Side-chain changes in a nanobody designed against an actinomycete zinc-binding dehydrogenase

The target was a zinc-binding dehydrogenase from Actinomycetes, possibly just one domain of the enzyme. Its site was a largely hydrophobic surface formed by a helix, neighbouring strands and loops, with charged residues around the edge. The binder was a 119-residue nanobody. All structures and effects on binding described here were computed, not measured.

Target sequence: GQRVLIHAGTGGVGMAAVQLARHLGLEVFATASKGKWDTLRAMGFDDDHISDSRSLEFEDKFRAATGGRGFDVVLDSLAGEFVDASLRLVAPGGVFLEMGKTDIRDPGVIAQQYPGVRYRAFDLFEGCSGHGDCGG

Starting nanobody: QVQLQESGGGLVQSGGSLRLSCAASRNIPRLFAMGWYRQAPGNQRELVASILGVEFTRYVDSVKGRFTISRDIAENTVYLQMNSLNPEDTAVYYCKGFRLTDSDYYEYWGKGTQVTVSS

Co-folded model of the target and the binder:
């Protein structure tokens, strides 16, 4: 099956995304701060599918855990070098969904730096981000 | 109040095509993911196809190559193009939407639309 990496998997959005990804039949890997790993374990993650959201260790750990293949989808909310580490984990033809607002990259630059990665920024409040309709 | 509304179902001959549509009410913010499910009489509801974000699509094996899921983000609408239909595709087809926020997770179901494929 296909694999997804979800950063900050114990936040409200992260927990919802984990449930959604499992509902859709994806194998889910998550990062969280170490103090929240027991929450991920309670959600059914084994230790091979958990890494620290505050270090770059997830790149090497998850590359090994996926047999070098990486992820079909990455749901990102991090910034800086964490974005680049996450982009390197996207499998060929895979999708990088940027849900954070602090480090949105230029898709043309990403396409050159990471051939085969489909980079897409996704505003969770897109009904309020200039399209004319906000809910409610 | 109905928040997702399917359309495009009906009766079609084997080998034929149908296109299902599912629109969210205008007051619903953009959905993070949408999908199509189906339920034949006596069976459990099963996932048929899903789309995460704008372009990550998945299909159950029995429909790969025949069905295509797509969405119009601006209209908060999802489509299912169904080609090469066979009688085993006969079912009620349901739309499902998923909204993510910074703190909340919401699910929305449509009412379903009947698809009947005659031999």

Numbering runs sequentially along each chain, with no antibody scheme. Replaced residues always belong to the nanobody, and the residues they touch belong to the target. Each candidate was made from the running best and compared with it, beginning with the starting design.

The first candidate combined Arg30→Gly and Phe32→Leu in CDR1 with Asp102→Pro in CDR3. Arg30 had rested against Glu126, Phe32 against Leu20, Leu75, Met99, Phe122 and Leu124, and Asp102 had grazed Gly12 and Val13. Predicted binding was essentially unchanged. Leu32 kept only Leu20 and Phe122, but Gly30 made a backbone hydrogen bond with Asp123, Pro102 met Leu124 and Phe125, and the nanobody's Arg99 formed a salt bridge with Glu126. These additions may have offset the smaller side chain at 32. The starting design stayed.

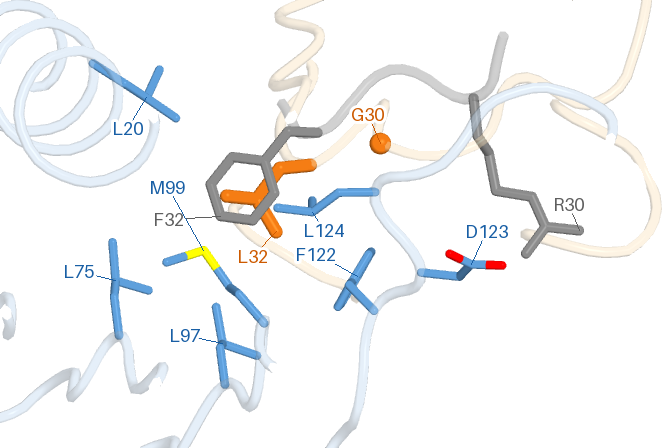
Phe32→Leu and Arg30→Gly near target Leu20, Phe122 and Asp123, with old side chains gray, new ones orange and target residues blue. Throughout, dashed lines are the polar contacts of just the one model drawn; the text follows the consensus of the predictions, so the two can differ.

Next came Phe56→Thr in CDR2 and Ser103→Met in CDR3. The Phe56 ring had lain against Gln2, Leu26, Asp72 and Val73, while Ser103 only brushed Gly12. The predicted loss was large, and the model could not place the nanobody reliably. Threonine probably covered too little of the ring's patch, though the methionine may have contributed.

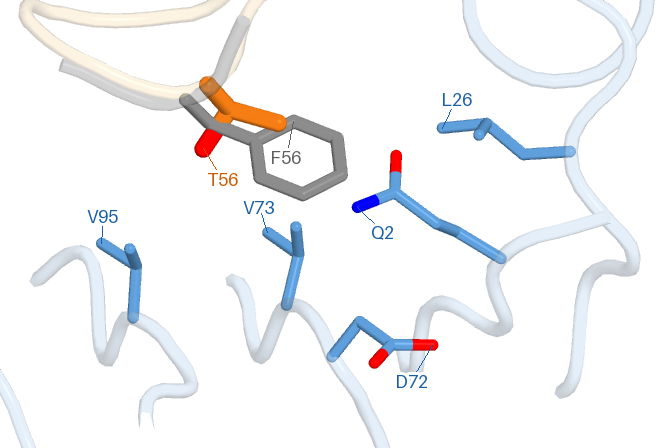
Phe56→Thr beside target Gln2, Leu26, Asp72 and Val73.

Leu100→Phe and Asp102→Glu enlarged two CDR3 residues. Leu100 had sat on Ala16 in the helix, and Asp102 at the fringe of Gly12 and Val13. This candidate underperformed badly in silico, with no trustworthy binding mode. The loop may have had little room for extra bulk so close to the helix.

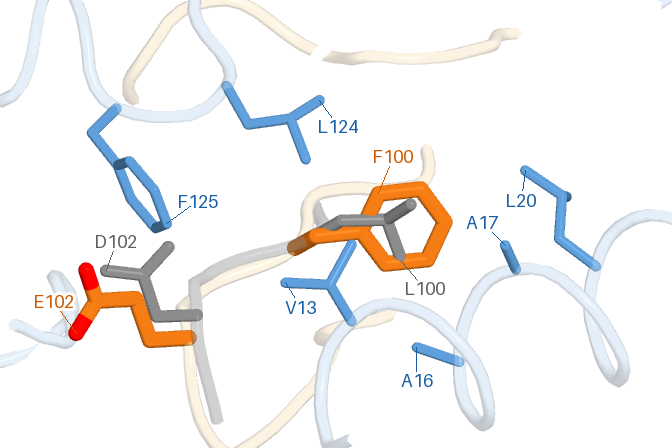
Leu100→Phe and Asp102→Glu near target Val13, Ala16, Ala17 and Phe125.

Another candidate paired Phe32→Trp with Leu100→Ile, altering the ring between Leu20, Leu75 and Phe122 and the side chain on Ala16. Predicted affinity decreased sharply, and the complex was too uncertain to interpret. Tryptophan is larger than phenylalanine, and isoleucine branches nearer the backbone than leucine, so either could have spoiled a close fit.

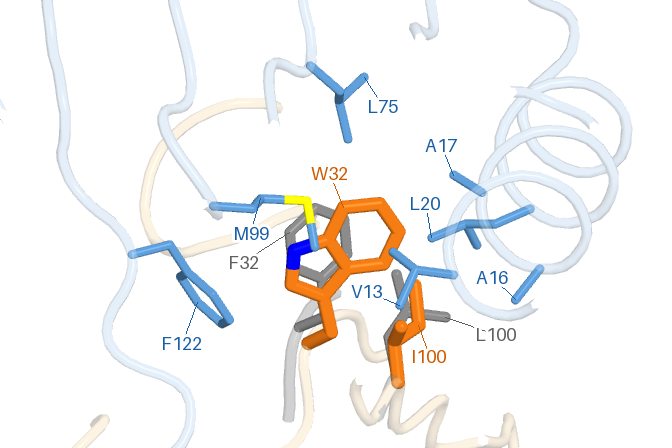
Phe32→Trp and Leu100→Ile among target Ala16, Leu20, Leu75 and Phe122.

Arg30→Phe was tried with Leu52→Val. Arg30 had contacted Glu126, and Leu52 in CDR2 lay just within reach of Leu20, Val73, Leu75 and Leu97. Predicted binding was greatly reduced, with no dependable pose. Shortening residue 52 might have left a gap over that hydrophobic floor, but its effect could not be separated from the new ring's.

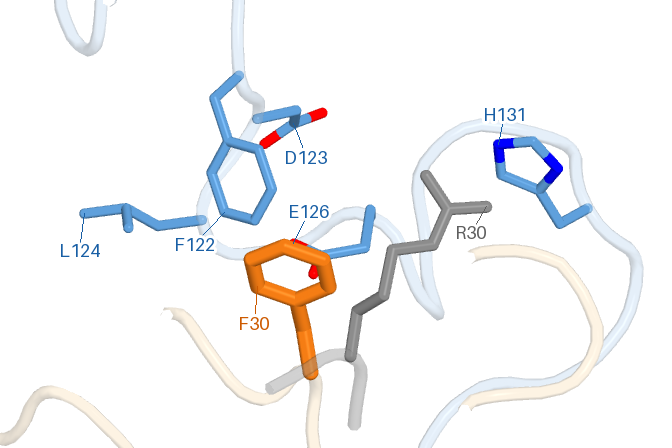
Arg30→Phe, laid onto the earlier design's pose, near target Phe122, Leu124 and Glu126.

Phe98→Leu and Asp102→Arg both fell in CDR3, where Phe98 had covered Leu20 and His23 and Asp102 had skimmed Gly12 and Val13. A large predicted loss followed, again without a credible complex. Losing the flat ring against the helix was one plausible cause, and crowding by the long arginine another.

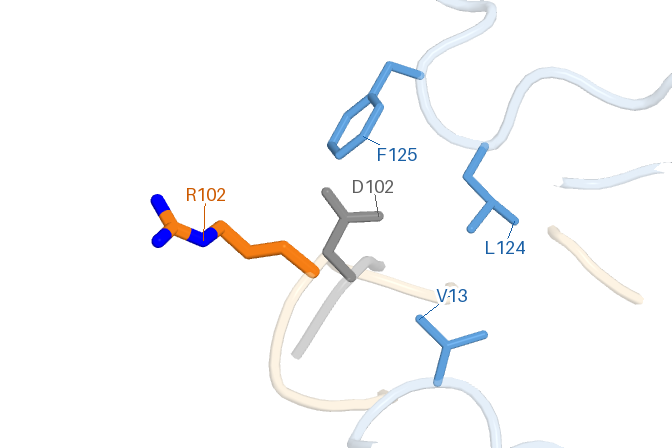
Asp102→Arg, laid onto the earlier design's pose, near target Val13, Leu124 and Phe125.

Val54→Ala and Tyr105→Leu trimmed a CDR2 residue touching Arg120 and a CDR3 residue touching Leu20. Predicted binding was improved. Ala54 made no lasting contact, whereas Leu105 spread along the helix over Ala16, Gln19 and Leu20. The nanobody's Leu52 also reached target Leu24, and its Ile73 reached Phe122. Leucine probably fitted the helix better than tyrosine, although neither replacement was tested alone. Both were carried forward in the new running best.

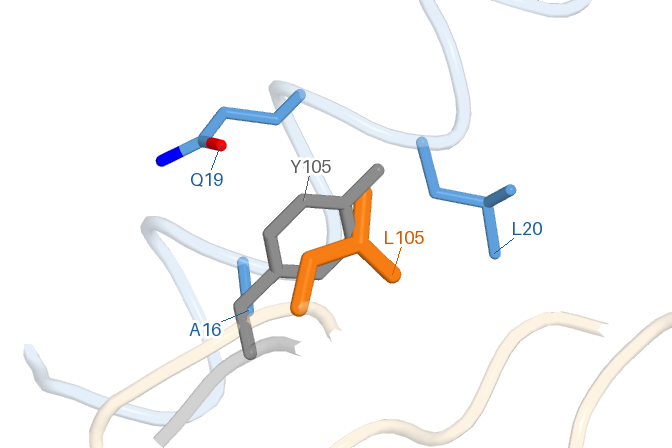
Tyr105→Leu against target Ala16, Gln19 and Leu20.

On that background came Gly53→Leu and Asp102→Ser. Gly53 in CDR2 had scarcely reached Phe122, and Asp102 by then rested on Val13 and Phe125. Predicted affinity stayed about level. Leu53 settled onto Leu97 and Phe122, and Ser102 formed a backbone hydrogen bond with Val13. However, the nanobody's Phe32 lost Leu124, its Ile73 lost Phe122 and its Leu100 lost Ala17, so the changes may have cancelled. The pair was not kept at this point.

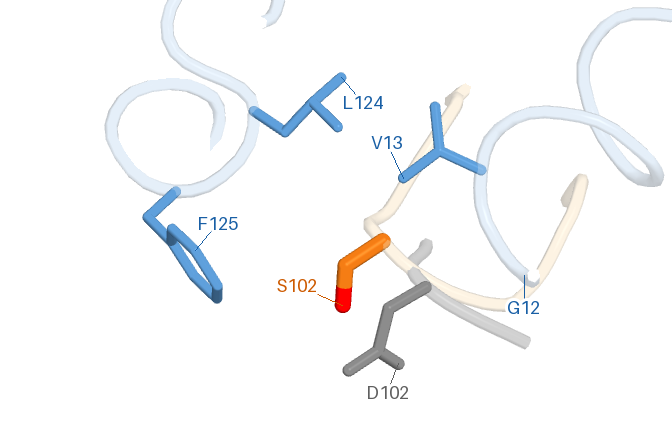
Asp102→Ser near target Gly12, Val13, Leu124 and Phe125.

The next candidate carried Arg58→Leu and Leu105→Arg. Arg58 in CDR2 had hydrogen-bonded to Gln2 and the Leu24 backbone while lying against Leu26, and Leu105 had covered Ala16, Gln19 and Leu20. It underperformed by a wide margin in silico. Leu58 touched Leu24 and Leu26 without hydrogen bonding, and Arg105 found no stable partner. Stripping charge from a polar edge and putting it over a hydrophobic patch could both have hurt.

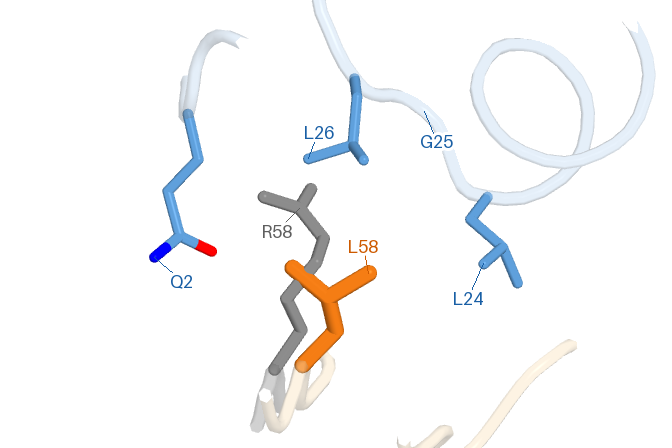
Arg58→Leu beside target Gln2, Leu24, Gly25 and Leu26.

Arg30→Ser and Phe32→Tyr were then combined. Arg30 had leaned on Phe122, and Phe32 was surrounded by Leu20, Leu75, Leu97, Met99, Phe122 and Leu124. Predicted binding was severely reduced, and no reliable arrangement emerged. Burying tyrosine's hydroxyl among nonpolar side chains would be costly, which made it the likelier cause, though serine was not ruled out.

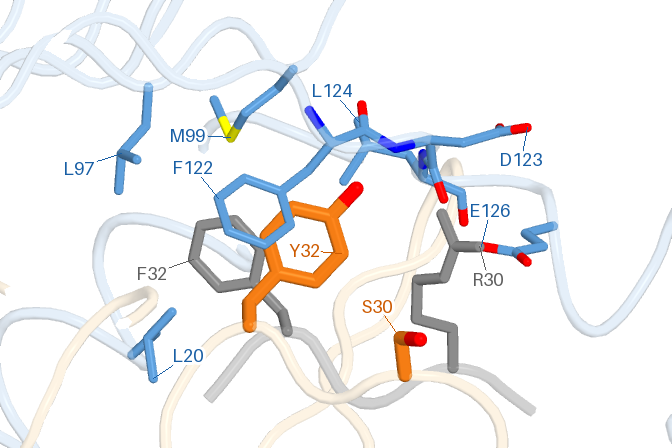
Phe32→Tyr and Arg30→Ser near target Leu20, Leu97, Met99 and Phe122.

Leu52→Ser and Glu55→Gln altered CDR2. Leu52 had touched Leu24, while Glu55 had contacted Val95, made a backbone hydrogen bond with Arg118 and formed salt bridges with Arg118 and Arg120. Predicted affinity decreased steeply, leaving the pose uncertain. Neutral glutamine cannot form salt bridges, and serine offers little hydrophobic surface, so either could account for it.

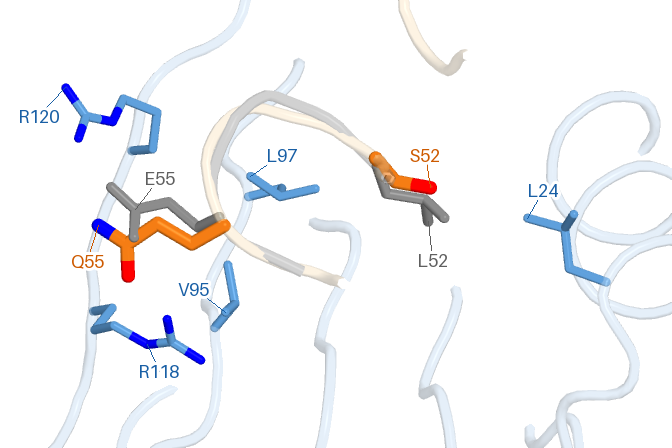
Glu55→Gln and Leu52→Ser, laid onto the earlier design's pose, near target Leu24, Arg118 and Arg120.

One candidate brought together Arg26→Glu, Phe56→Trp and Ser103→His. Arg26 in CDR1 had no persistent contact, Phe56 lay against Gln2, Leu26, Asp72, Val73 and Val95, and Ser103 grazed Gly12 and Val13. The result was a predicted loss. Trp56 kept the same partners, Glu26 stayed off the target and His103 only brushed Gly12. The nanobody's Leu52 gained Leu97 while its Ile73 lost Phe122. These small shifts did not clearly explain the outcome.

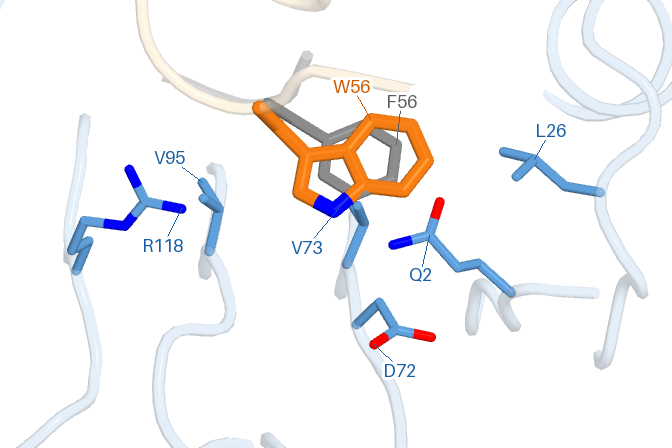
Phe56→Trp against target Gln2, Leu26, Asp72, Val73 and Val95.

Gly53→Leu and Asp102→Ser returned, this time with Asp104→Gly. Gly53 had been at the margin of Phe122, Asp102 on Val13 and Phe125, and Asp104 at the margin of Ala16. This candidate outperformed the running best in silico. Leu53 again met Leu97 and Phe122, while Ser102 and Gly104 touched the target only lightly. The nanobody's Tyr37 gained His23 and its Leu100 gained Val13, although its Phe32 lost Met99 and Leu124.

Because the other two replacements had made no difference as a pair, Asp104→Gly appeared to tip the balance in their company. Its own contacts did not show why, but removing a charge or freeing the backbone may have helped CDR3 settle. All three were carried forward.

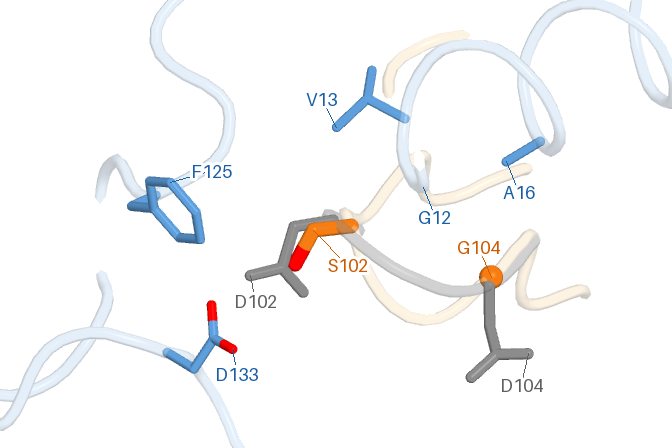
Asp102→Ser and Asp104→Gly near target Gly12, Val13, Ala16 and Phe125.

Arg30→Asn and Arg58→Asn followed. Arg30 had only grazed Phe122, whereas Arg58 hydrogen-bonded to Gln2 and the backbone of Leu24 and Gly25, and lay against Leu26. Predicted binding was reduced. Asn30 remained peripheral, Asn58 kept just the Leu24 bond, and the nanobody's Tyr37 lost its hold on His23. Asparagine was probably too short to span the loop as Arg58 had.

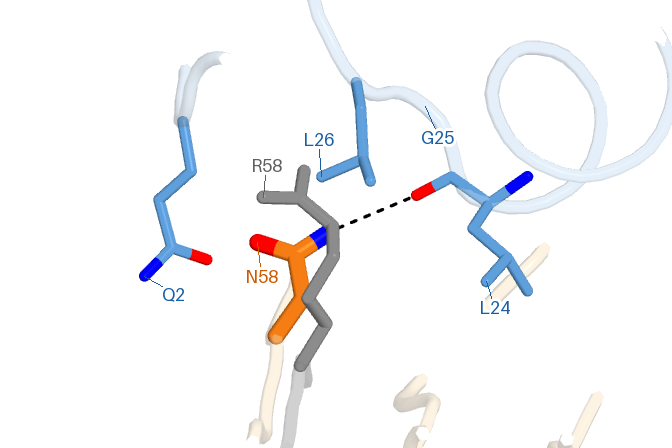
Arg58→Asn beside target Gln2, Leu24, Gly25 and Leu26.

Arg58→Thr came with Arg99→Val and Leu105→Gln. Arg58 had bonded to Gln2, Leu24 and Gly25, Arg99 had no regular partner, and Leu105 had lain along Ala16, Gln19 and Leu20. Predicted affinity decreased. Thr58 and Gln105 hardly reached the former partners, and Val99 stayed clear of the target. Loosening both patches seemingly outweighed a new contact between the nanobody's Thr101 and Phe125.

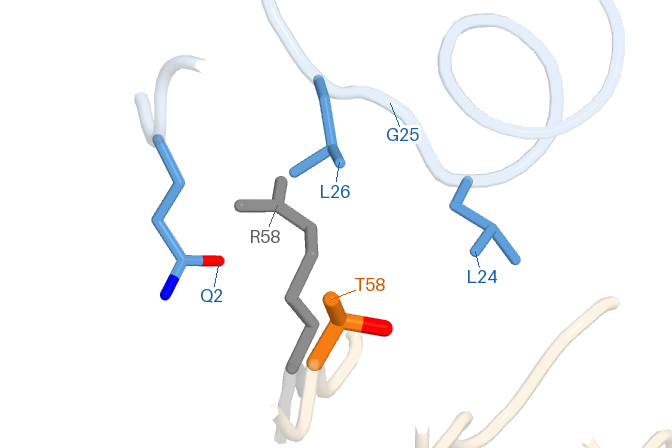
Arg58→Thr beside target Gln2, Leu24, Gly25 and Leu26.

Phe32→Trp was then paired with Leu105→Asn. Phe32 had nestled among Leu20, Leu75, Leu97 and Phe122, with Leu105 on Ala16, Gln19 and Leu20. This brought a heavy predicted loss. Trp32 touched Ala17 and Leu20 but none of the strand residues, suggesting that it did not fit the pocket. Asn105 hydrogen-bonded to the Ala16 backbone but gave up Gln19 and Leu20. The nanobody's Tyr37, Leu47 and Ser50 also lost their packing against His23 or Leu24.

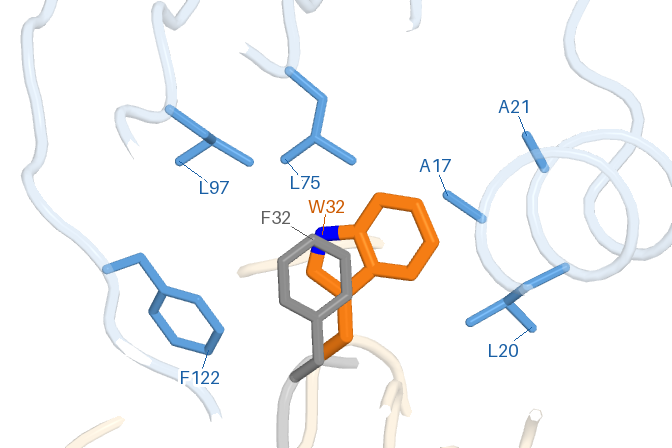
Phe32→Trp among target Ala17, Leu20, Leu75, Leu97 and Phe122.

Arg58→Lys and Tyr106→Met changed the residue bonded to Gln2, Leu24 and Gly25 and a CDR3 residue without lasting contacts. There was no appreciable predicted gain or loss. Lys58 lay along Leu24, Gly25 and Leu26 without arginine's hydrogen bonds, and Met106 remained off the target. Set beside leucine, asparagine and threonine, this suggested that length and positive charge mattered more at 58 than any particular bond. The running best was retained.

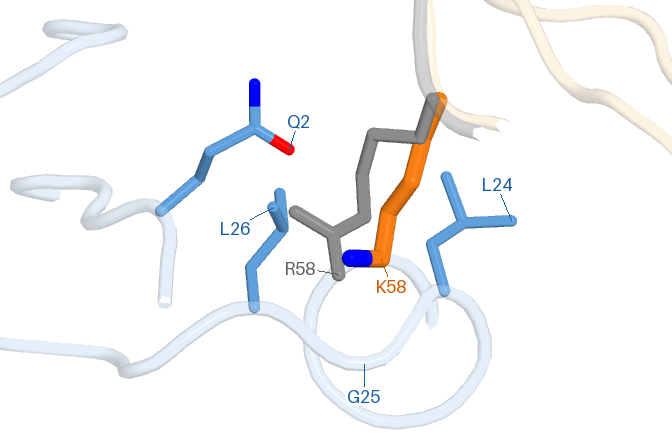
Arg58→Lys beside target Gln2, Leu24, Gly25 and Leu26.

Thr57→Ser and Glu107→Asp shortened a CDR2 residue that just brushed Gln2 and a CDR3 residue with no stable contact. Predicted binding was improved, and both were kept. Neither new side chain gained a partner, but the nanobody's Leu52 now touched target Val73 and its Thr101 touched Glu126. The direct contacts did not explain the gain, which may have come from small adjustments of the loops.

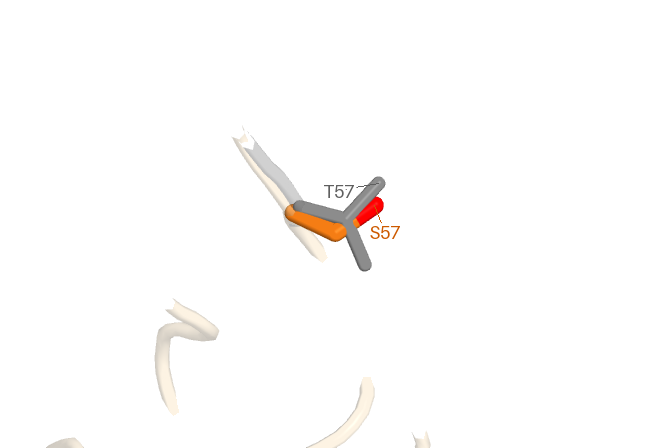
Thr57→Ser, with no target residue close enough to be drawn.

That candidate was the overall best, with a confidently modelled interface and a large predicted gain over the start. It carried Gly53→Leu, Val54→Ala, Thr57→Ser, Asp102→Ser, Asp104→Gly, Tyr105→Leu and Glu107→Asp.

Final nanobody: QVQLQESGGGLVQSGGSLRLSCAASRNIPRLFAMGWYRQAPGNQRELVASILLAEFSRYVDSVKGRFTISRDIAENTVYLQMNSLNPEDTAVYYCKGFRLTSSGLYDYWGKGTQVTVSS

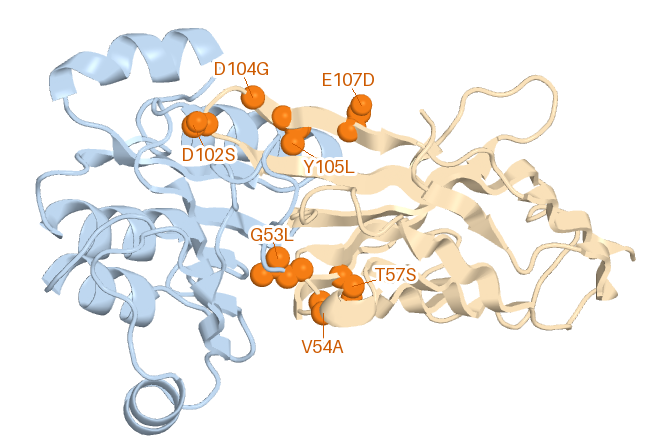
The whole final complex, with the target pale blue, the nanobody pale orange and side chains that differ from the start as orange spheres.

Since replacements always came in groups, most lessons about single positions remain inferences. The predictions favored a close-fitting hydrophobic centre: nanobody Phe32 among target Leu20, Leu75, Leu97 and Phe122, with Leu52 and Leu53 covering the neighbouring strands. Along the target's helix they favored Phe98, Leu100 and Leu105, supported by the framework's Tyr37 on His23 and Leu47 on Leu24. At the rim they favored acidic Glu55 facing target Arg118 and Arg120, Phe56 over Leu26 and Val73, and a long basic residue at 58. Small residues suited 102 and 104, with Ser102 hydrogen-bonding to target Glu126 in the final model.

The changes to avoid, going by the predicted losses, were a larger or hydroxyl-bearing ring at 32, a shorter residue at 52, loss of charge at 55 or 58, threonine or tryptophan at 56, departures from Phe98 and Leu100, long charged side chains at 102, and arginine, glutamine or asparagine at 105.